Engineer: The target is a UBC core domain-containing protein from Coemansia: MAAALRTKRLLRELRQLKKTPSAHIALDATDSIDRWTVRLRGVKGTLYADEEFTLAFDFPATYPHEAPTVVFVGAVPVHPHIYSNGHICLSILYKYWCPVLTVDAICQSVLSMLSSCEKKSEPHH

The starting binder is a nanobody, numbered sequentially along its chain: QVQLQESGGGLVQAGGSLRLSCAVSGIKSGQPPMYWYRQAPGKQRELVAIITPDGEELYADSAKGRFTISRDNTKNTVYLQMDNLKPEDTAVYYCNAEVGDEAYWGQGTQVTVSS

Folding the sequences together gives this model.
Amino acid sequence: MAAALRTKRLLRELRQLKKTPSAHIALDATDSIDRWTVRLRGVKGTLYADEEFTLAFDFPATYPHEAPTVVFVGAVPVHPHIYSNGHICLSILYKYWCPVLTVDAICQSVLSMLSSCEKKSEPHH
Amino acid sequence: QVQLQESGGGLVQAGGSLRLSCAVSGIKSGQPPMYWYRQAPGKQRELVAIITPDGEELYADSAKGRFTISRDNTKNTVYLQMDNLKPEDTAVYYCNAEVGDEAYWGQGTQVTVSS
Repeated sequence: MAAALRTKRLLRELRQLKKTPSAHIALDATDSIDRWTVRLRGVKGTLYADEEFTLAFDFPATYPHEAPTVVFVGAVPVHPHIYSNGHICLSILYKYWCPVLTVDAICQSVLSMLSSCEKKSEPHH
Repeated sequence: QVQLQESGGGLVQAGGSLRLSCAVSGIKSGQPPMYWYRQAPGKQRELVAIITPDGEELYADSAKGRFTISRDNTKNTVYLQMDNLKPEDTAVYYCNAEVGDEAYWGQGTQVTVSS
């Protein structure tokens, strides 16, 4: 029954994203129920204002008990917590994942991380 | 009482096609979402395709581009057209409906794809 629970959760999230349009977060495509792309638009007054980015979500078989894989594809923002290959250093995607977190919540967190940036730079290594 | 019966499975060579049918009875009103799942030996049951009440088709990654879900309301039947079949598609295929809080499953139909 784990597969049916995952299906119901993903359908609910998909409906919510389609139902609540946002100037900054919009479902781009569902390549399959297992992989979605979401378009982000940078907030006015931030370093990323009017820039558009695409997040790719890949949902594991155990979703929502495990986090989706979330990466930037195409144009990747230059940011201290975003690697050039599109990988995102955001704790809710890893150690602090909680099954109540949704695609929308992840997108809001990523957008918040971009909006709080004071200087565009690569991650420190 | 809701009942689902799958048919159309069988043995087919890789690259071939099959059409699965799910005969649906006992649904009082409306068109609930309908699902195809599959389960290979030793693996978890996994989603293959969804048809929503309003007719939207959604596919698992493994099915996209090769399988098509459809519904014929005059026959109360849901179909899964499977094209370009591969050995990894070998599984028992299950039809599923969720009506209210209840899940209904068919008995399954075996699909075997030989190399």

Analyst: The structures and binding effects are all predicted, not measured, and may be mistaken.

Engineer: The first step is Y35A+I50K. What do those binder residues touch, and what happens?

Analyst: Tyr35 in CDR1 and Ile50 in CDR2 both rest on the target's helical Thr7 and Leu11, and Ile50 also meets its Ile33. Predicted binding is greatly reduced, and no reliable pose emerges. Removing a ring and adding a charge could each spoil this largely nonpolar contact. The starting design remains the template for further mutations.

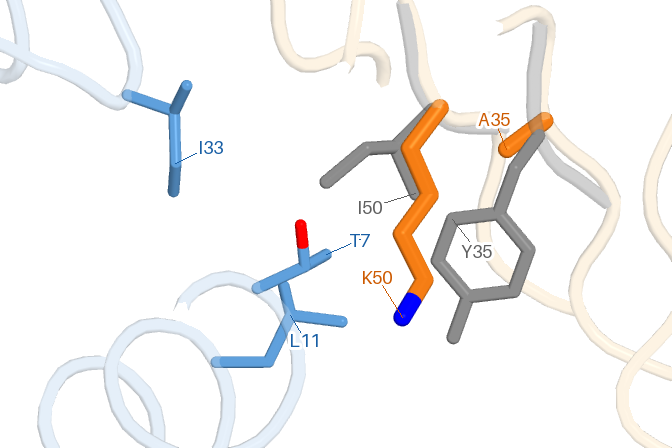
Y35A+I50K is laid onto the earlier pose, with old side chains gray, new ones orange, and target Thr7, Leu11 and Ile33 blue. Each close-up shows one of several predicted models, with close polar atoms joined by dashes; the discussion ignores those that don't recur across predictions.

Engineer: What about Y59M+E98Q?

Analyst: Binder Tyr59 forms a backbone hydrogen bond with target Ile33, while Glu98 in CDR3 grazes target Lys8. The variant is far inferior by the score and cannot be placed with confidence. Methionine could make the same backbone bond, so the old contacts do not readily explain the loss.

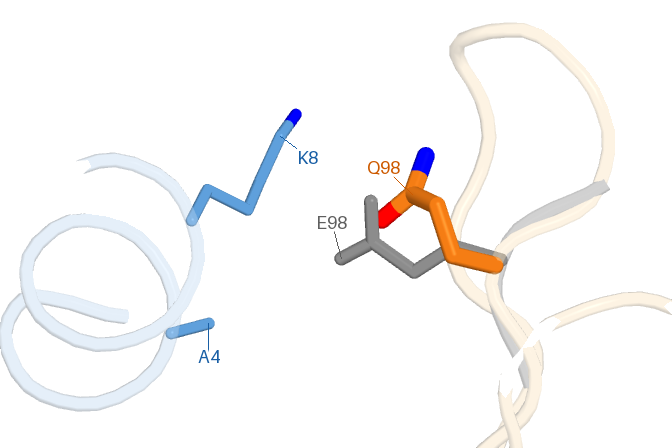
E98Q is laid onto the earlier pose beside target Ala4 and Lys8.

Engineer: How does Y35L+E56Y fare?

Analyst: Binder Tyr35 lies against target Thr7 and Leu11, and Glu56 in CDR2 forms a salt bridge with target Lys18. The pair is predicted to destabilize the complex. The pose is uncertain, and the effects of the two mutations cannot be separated.

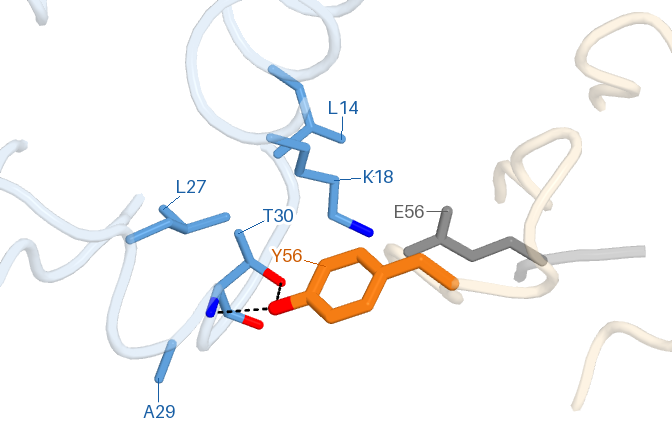
E56Y is shown with target Leu14, Lys18, Leu27, Ala29 and Thr30.

Engineer: And D54E+A103D?

Analyst: Neither Asp54 in CDR2 nor Ala103 in CDR3 has a lasting contact with the target. Predicted binding is improved, and this becomes the template. The new Glu54 forms a salt bridge with target Arg15, and Asp103 with target Lys8. Binder Leu58, Tyr59 and Lys64 gain interactions with target Asp31, although binder Tyr35 and Ile50 come away from target Leu11. A longer acid and an added one probably suit the helix's positive charges, but neither can take sole credit.

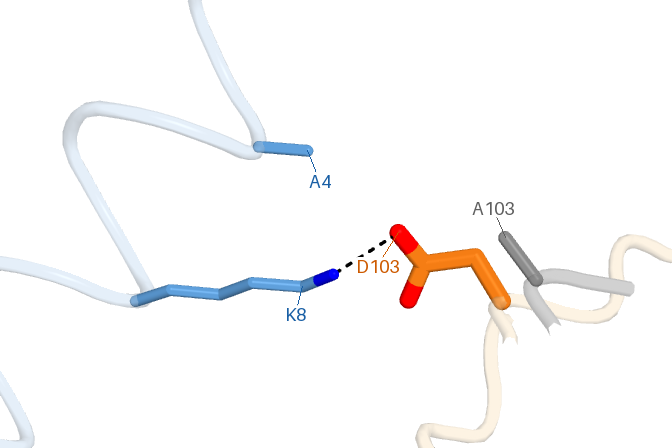
A103D is shown with target Ala4 and Lys8.

Engineer: What does Y35Q+E56D do?

Analyst: Binder Tyr35 now rests on target Thr7, and Glu56 still pairs with target Lys18. This step is predicted to destabilize the complex strongly. Gln35 only brushes target Thr7 and Leu11, while Asp56 keeps the salt bridge. Among other shifts, binder Leu58 and Tyr59 lose contacts with target Asp31. Lost aromatic packing is a plausible cause, though the shorter acid may contribute.

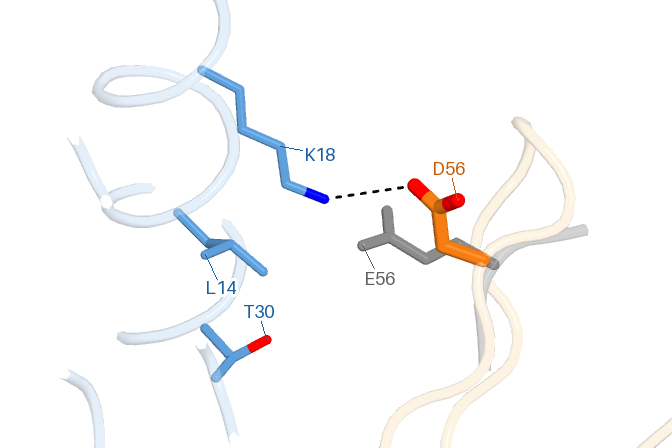
E56D appears with target Leu14, Lys18 and Thr30.

Engineer: What comes of E57I+E102V?

Analyst: Binder Glu57 skims target Asp31, and Glu102 in CDR3 has no regular partner. The variant is superior by the score, so both mutations are carried forward. The new side chains touch the target no more than the old ones, though binder Asp61 gains a hydrogen bond to target Ser32. Less negative charge near target Asp31 may help, but the contacts explain little.

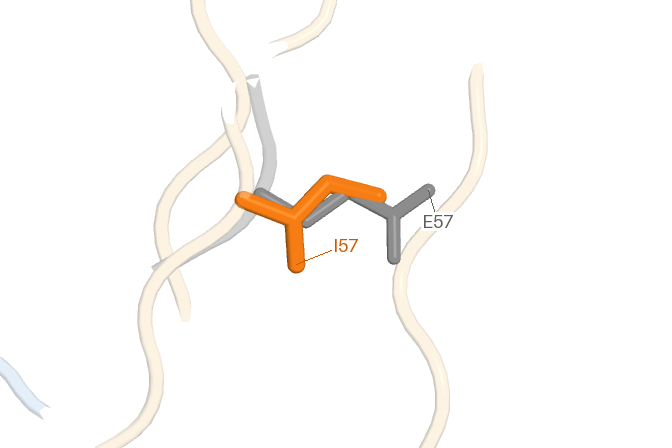
E57I is shown with no target residue close enough to draw.

Engineer: How about I57Y+L58F?

Analyst: Binder Ile57 just reaches target Asp31, while Leu58 nestles among target Leu14, Thr30, Asp31 and Ile33. Predicted binding is reduced. Tyr57 now leans on target Asp31, and Phe58 meets target Leu11, Leu14 and Asp31, but not Thr30 or Ile33. Leucine may fit between the helix and loop better than a rigid ring does.

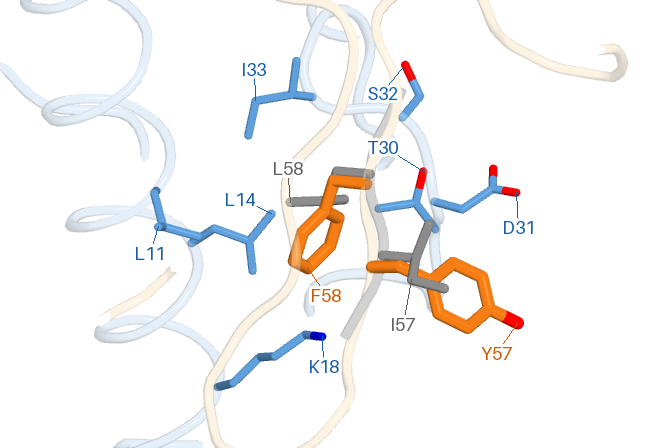
I57Y+L58F is shown with target Leu11, Leu14, Lys18, Thr30, Asp31, Ser32 and Ile33.

Engineer: What happens with K28L+E56I?

Analyst: Lys28 in CDR1 makes no consistent contact, and binder Glu56 has its salt bridge to target Lys18. The pair is predicted to stabilize the complex and joins the template. Leu28 stays off the interface, while Ile56 lies against target Leu14 and Lys18. Binder Pro33 and Tyr59 gain packing, though binder Tyr37 and Asp61 lose hydrogen bonds. Leucine and the carbon stem of lysine offer a nonpolar surface, which may suit isoleucine better than an acid.

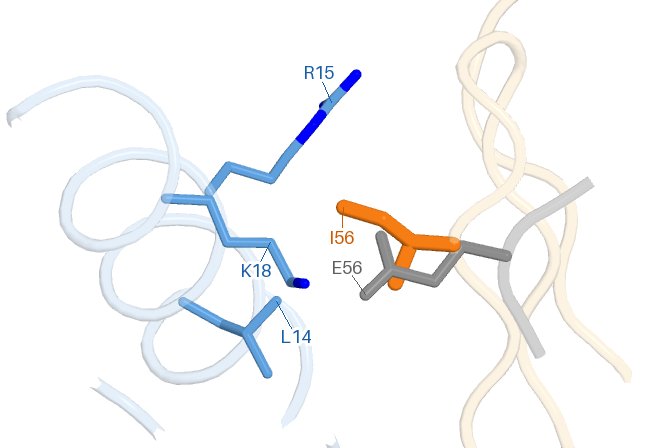
E56I appears with target Leu14, Arg15 and Lys18.

Engineer: And P53E+N96W?

Analyst: Binder Pro53 and Asn96 make only glancing contact with target Arg15 and Lys8, respectively. The result is inferior by the score. Glu53 does form a salt bridge with that arginine, and Trp96 covers target Ala4 and Lys8, but binder Pro33, Tyr37 and Tyr59 lose packing as other contacts form. Losing proline's rigidity or accommodating tryptophan may cost more than the gains return.

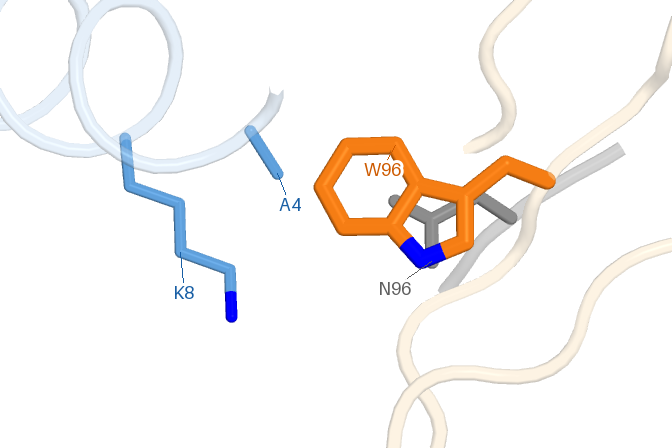
N96W is shown with target Ala4 and Lys8.

Engineer: What does P33D do?

Analyst: Pro33 in CDR1 sits against target Leu11. With this single mutation, predicted binding is improved, and it enters the template. Asp33 keeps that contact and adds a salt bridge to target Arg15, while binder Ile56 loses its packing against target Lys18. The likely benefit is a charge pair gained without giving up the leucine.

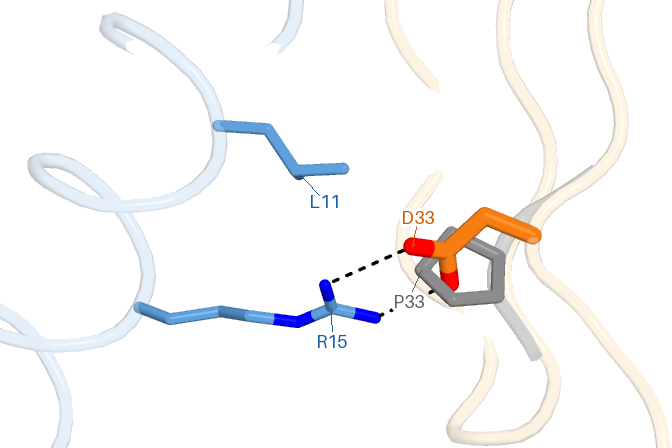
P33D is shown with target Leu11 and Arg15.

Engineer: How does S29A+E98D compare?

Analyst: Binder Ser29 has no stable contact, while Glu98 now lies along target Lys8 and forms a salt bridge with it. Predicted binding is essentially unchanged, so the template stays. Ala29 finds no partner either, and Asp98 preserves both interactions, suggesting that the flexible lysine accommodates either acid.

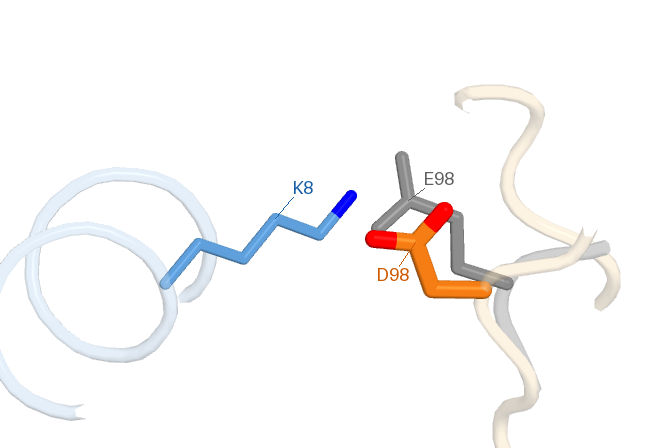
E98D appears beside target Lys8.

Engineer: What about I57L+Y59E?

Analyst: Binder Ile57 brushes target Thr30 and Asp31. Binder Tyr59 rests on that aspartate and makes backbone hydrogen bonds with it and target Ile33. This step is predicted to destabilize the complex. Leu57 behaves much like isoleucine, and Glu59 keeps the backbone bonds, but neither Glu59 nor binder Lys64 retains the packing against target Asp31. Lost packing and an acid placed near another acid are plausible causes.

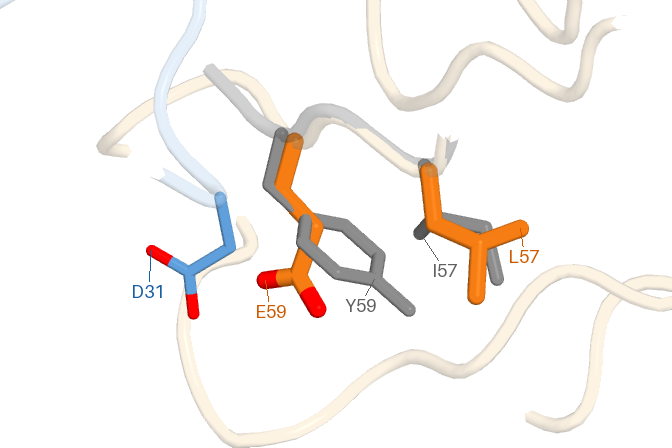
I57L+Y59E is shown with target Asp31.

Engineer: What follows from T52Y+D103Q?

Analyst: Binder Thr52 touches target Leu11, and Asp103 pairs with target Lys8. By the score, the variant is far inferior. The pose shifts: Tyr52 meets target Lys18, binder Asp33 switches from target Arg15 to Lys18, and binder Tyr35 and Ile50 leave target Thr7. Gln103 has no steady partner. The bulky ring may displace the binder just as a charged anchor is removed.

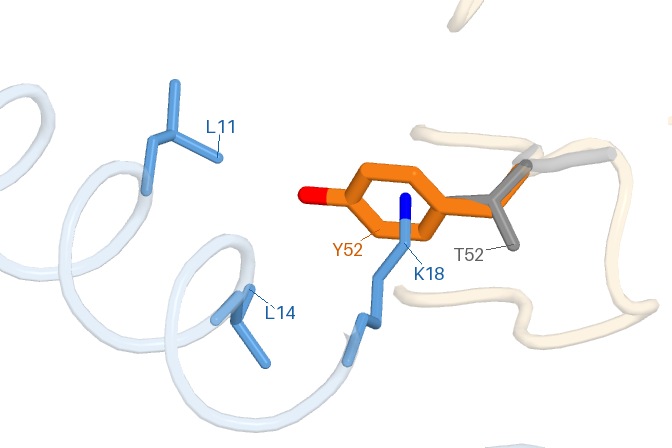
T52Y is shown with target Leu11, Leu14 and Lys18, with the old binder laid onto the new pose.

Engineer: And E54Y+I56Y?

Analyst: Binder Glu54 forms a salt bridge with target Arg15, and Ile56 lies on target Leu14. Predicted binding is sharply reduced. Tyr56 keeps the leucine contact and hydrogen-bonds to target Lys18 and the Thr30 backbone, but Tyr54 holds on to nothing. Binder Thr52, Leu58 and Tyr59 also lose some packing. The new hydrogen bonds apparently cannot offset this and the missing salt bridge.

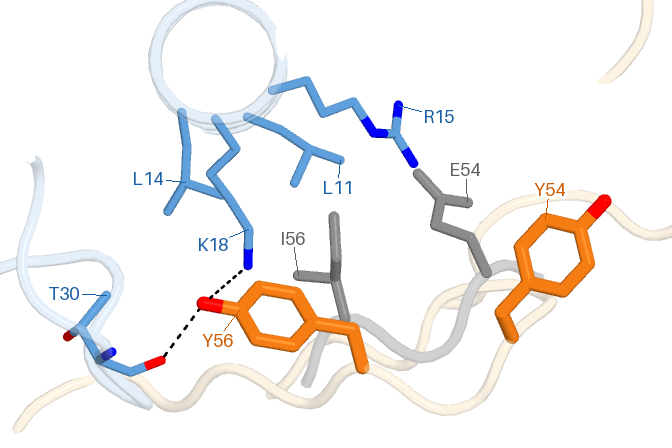
E54Y+I56Y appears with target Leu11, Leu14, Arg15, Lys18 and Thr30.

Engineer: How does E54W+Y59T fare?

Analyst: Binder Glu54 pairs with target Arg15, while Tyr59 holds the target loop at Asp31 and Ile33. These mutations are predicted to destabilize the complex severely. There is no trustworthy pose to inspect, but tryptophan cannot form the salt bridge, and threonine may lack the reach to replace tyrosine's packing.

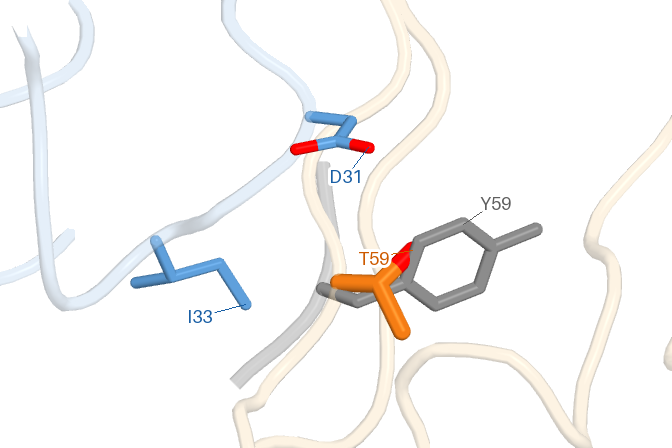
Y59T is shown with target Asp31 and Ile33.

Engineer: What happens with Y59P+D103Y?

Analyst: Binder Tyr59 bonds to the backbone of target Asp31 and Ile33, and Asp103 pairs with target Lys8. This design is much inferior by the score. Pro59 touches target Asp31 and Ser32 and keeps the Ile33 bond, but loses the bond to Asp31, consistent with proline lacking an amide hydrogen. Tyr103 turns to target Ala4, leaving Lys8 to pair with binder Asp101. Either disruption could matter.

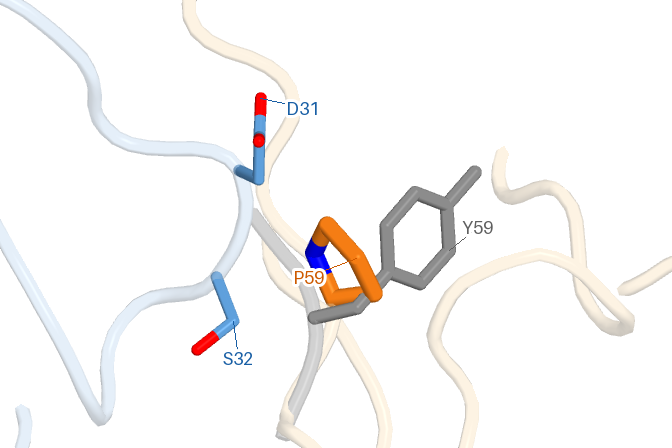
Y59P appears with target Asp31 and Ser32.

Engineer: What does Q31D do?

Analyst: The binder's Gln31, in CDR1, has no persistent contact with the target. Predicted binding stays about the same, and the template is kept. The new aspartate also finds no partner, suggesting that extra negative charge does little unless it is well placed.

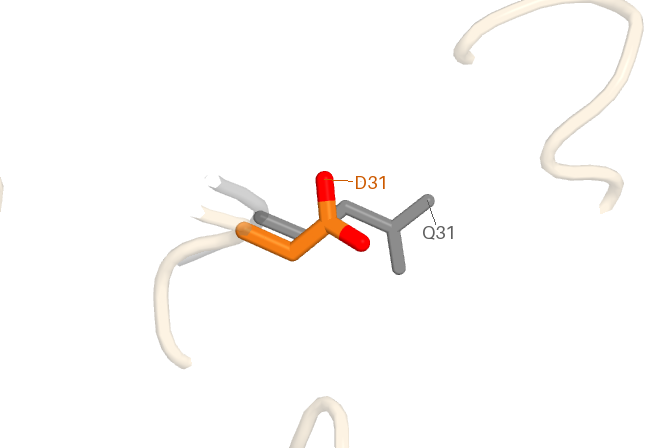
Q31D is shown with no target residue near enough to include.

Engineer: How about Y35E+L58V?

Analyst: Binder Tyr35 rests on target Thr7, while Leu58 spans target Leu14 and the loop from Thr30 to Ile33. Predicted binding is greatly reduced, with no dependable pose. A charge in place of the ring and a shorter side chain at the loop could both undermine packing.

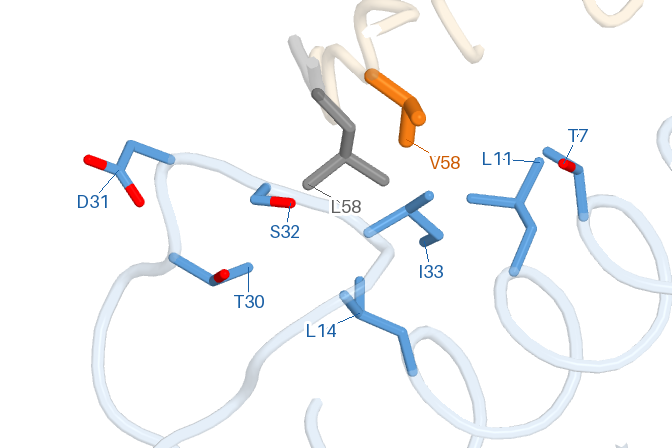
L58V is shown with target Thr7, Leu11, Leu14, Thr30, Asp31, Ser32 and Ile33.

Engineer: And T52E?

Analyst: Binder Thr52 sits against target Leu11. The mutation is predicted to destabilize the complex. Glu52 forms a salt bridge with target Arg15, but binder Glu54 loses its own, and binder Ile56 comes off target Leu14. The added acid seems to compete for an arginine that already has partners.

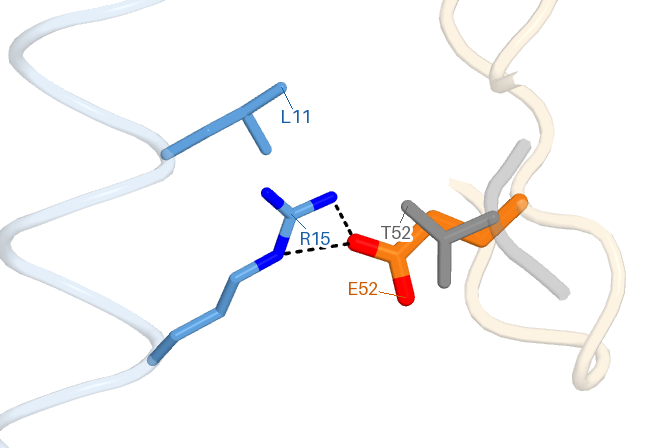
T52E appears with target Leu11 and Arg15.

Engineer: Which design is best overall?

Analyst: The template carrying K28L+P33D+D54E+E56I+E57I+E102V+A103D. It is far superior to the start by the score, and its interface is predicted with confidence. Its sequence is: QVQLQESGGGLVQAGGSLRLSCAVSGILSGQPDMYWYRQAPGKQRELVAIITPEGIILYADSAKGRFTISRDNTKNTVYLQMDNLKPEDTAVYYCNAEVGDVDYWGQGTQVTVSS

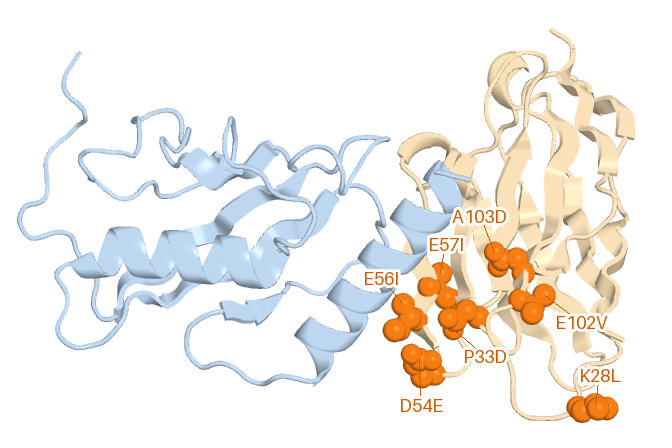
The whole final complex is shown with the target pale blue, the binder pale orange, and side chains that differ from the start as orange spheres.

Engineer: What does this target want from a binder?

Analyst: The predictions favor acids that reach the basic residues of the target helix: binder Asp33 and Glu54 for target Arg15, and binder Asp103 with either acid at 98 for target Lys8.

They also favor snug, mostly nonpolar packing. Binder Tyr35, Leu47 and Ile50 cover target Thr7, the small Thr52 meets target Leu11, and Ile56 and Leu58 meet target Leu14. The target loop from Thr30 to Ile33 is held by binder Leu58, by Tyr59 through packing and backbone bonds, and by Lys64, which pairs with target Asp31. In the framework, Asp61 pairs with target Arg35, while Tyr37, Arg45 and Trp105 gather around target Met1.

The predictions argue against replacing binder Tyr35 or Tyr59, resizing Leu58, putting rings at 52 or 54, removing the acid at 103, or crowding target Arg15 with further acids at binder positions 52 or 53. Most of those mutations come in pairs, so the lessons for individual positions remain inferences. A new contact appears most useful when it leaves the surrounding ones largely intact.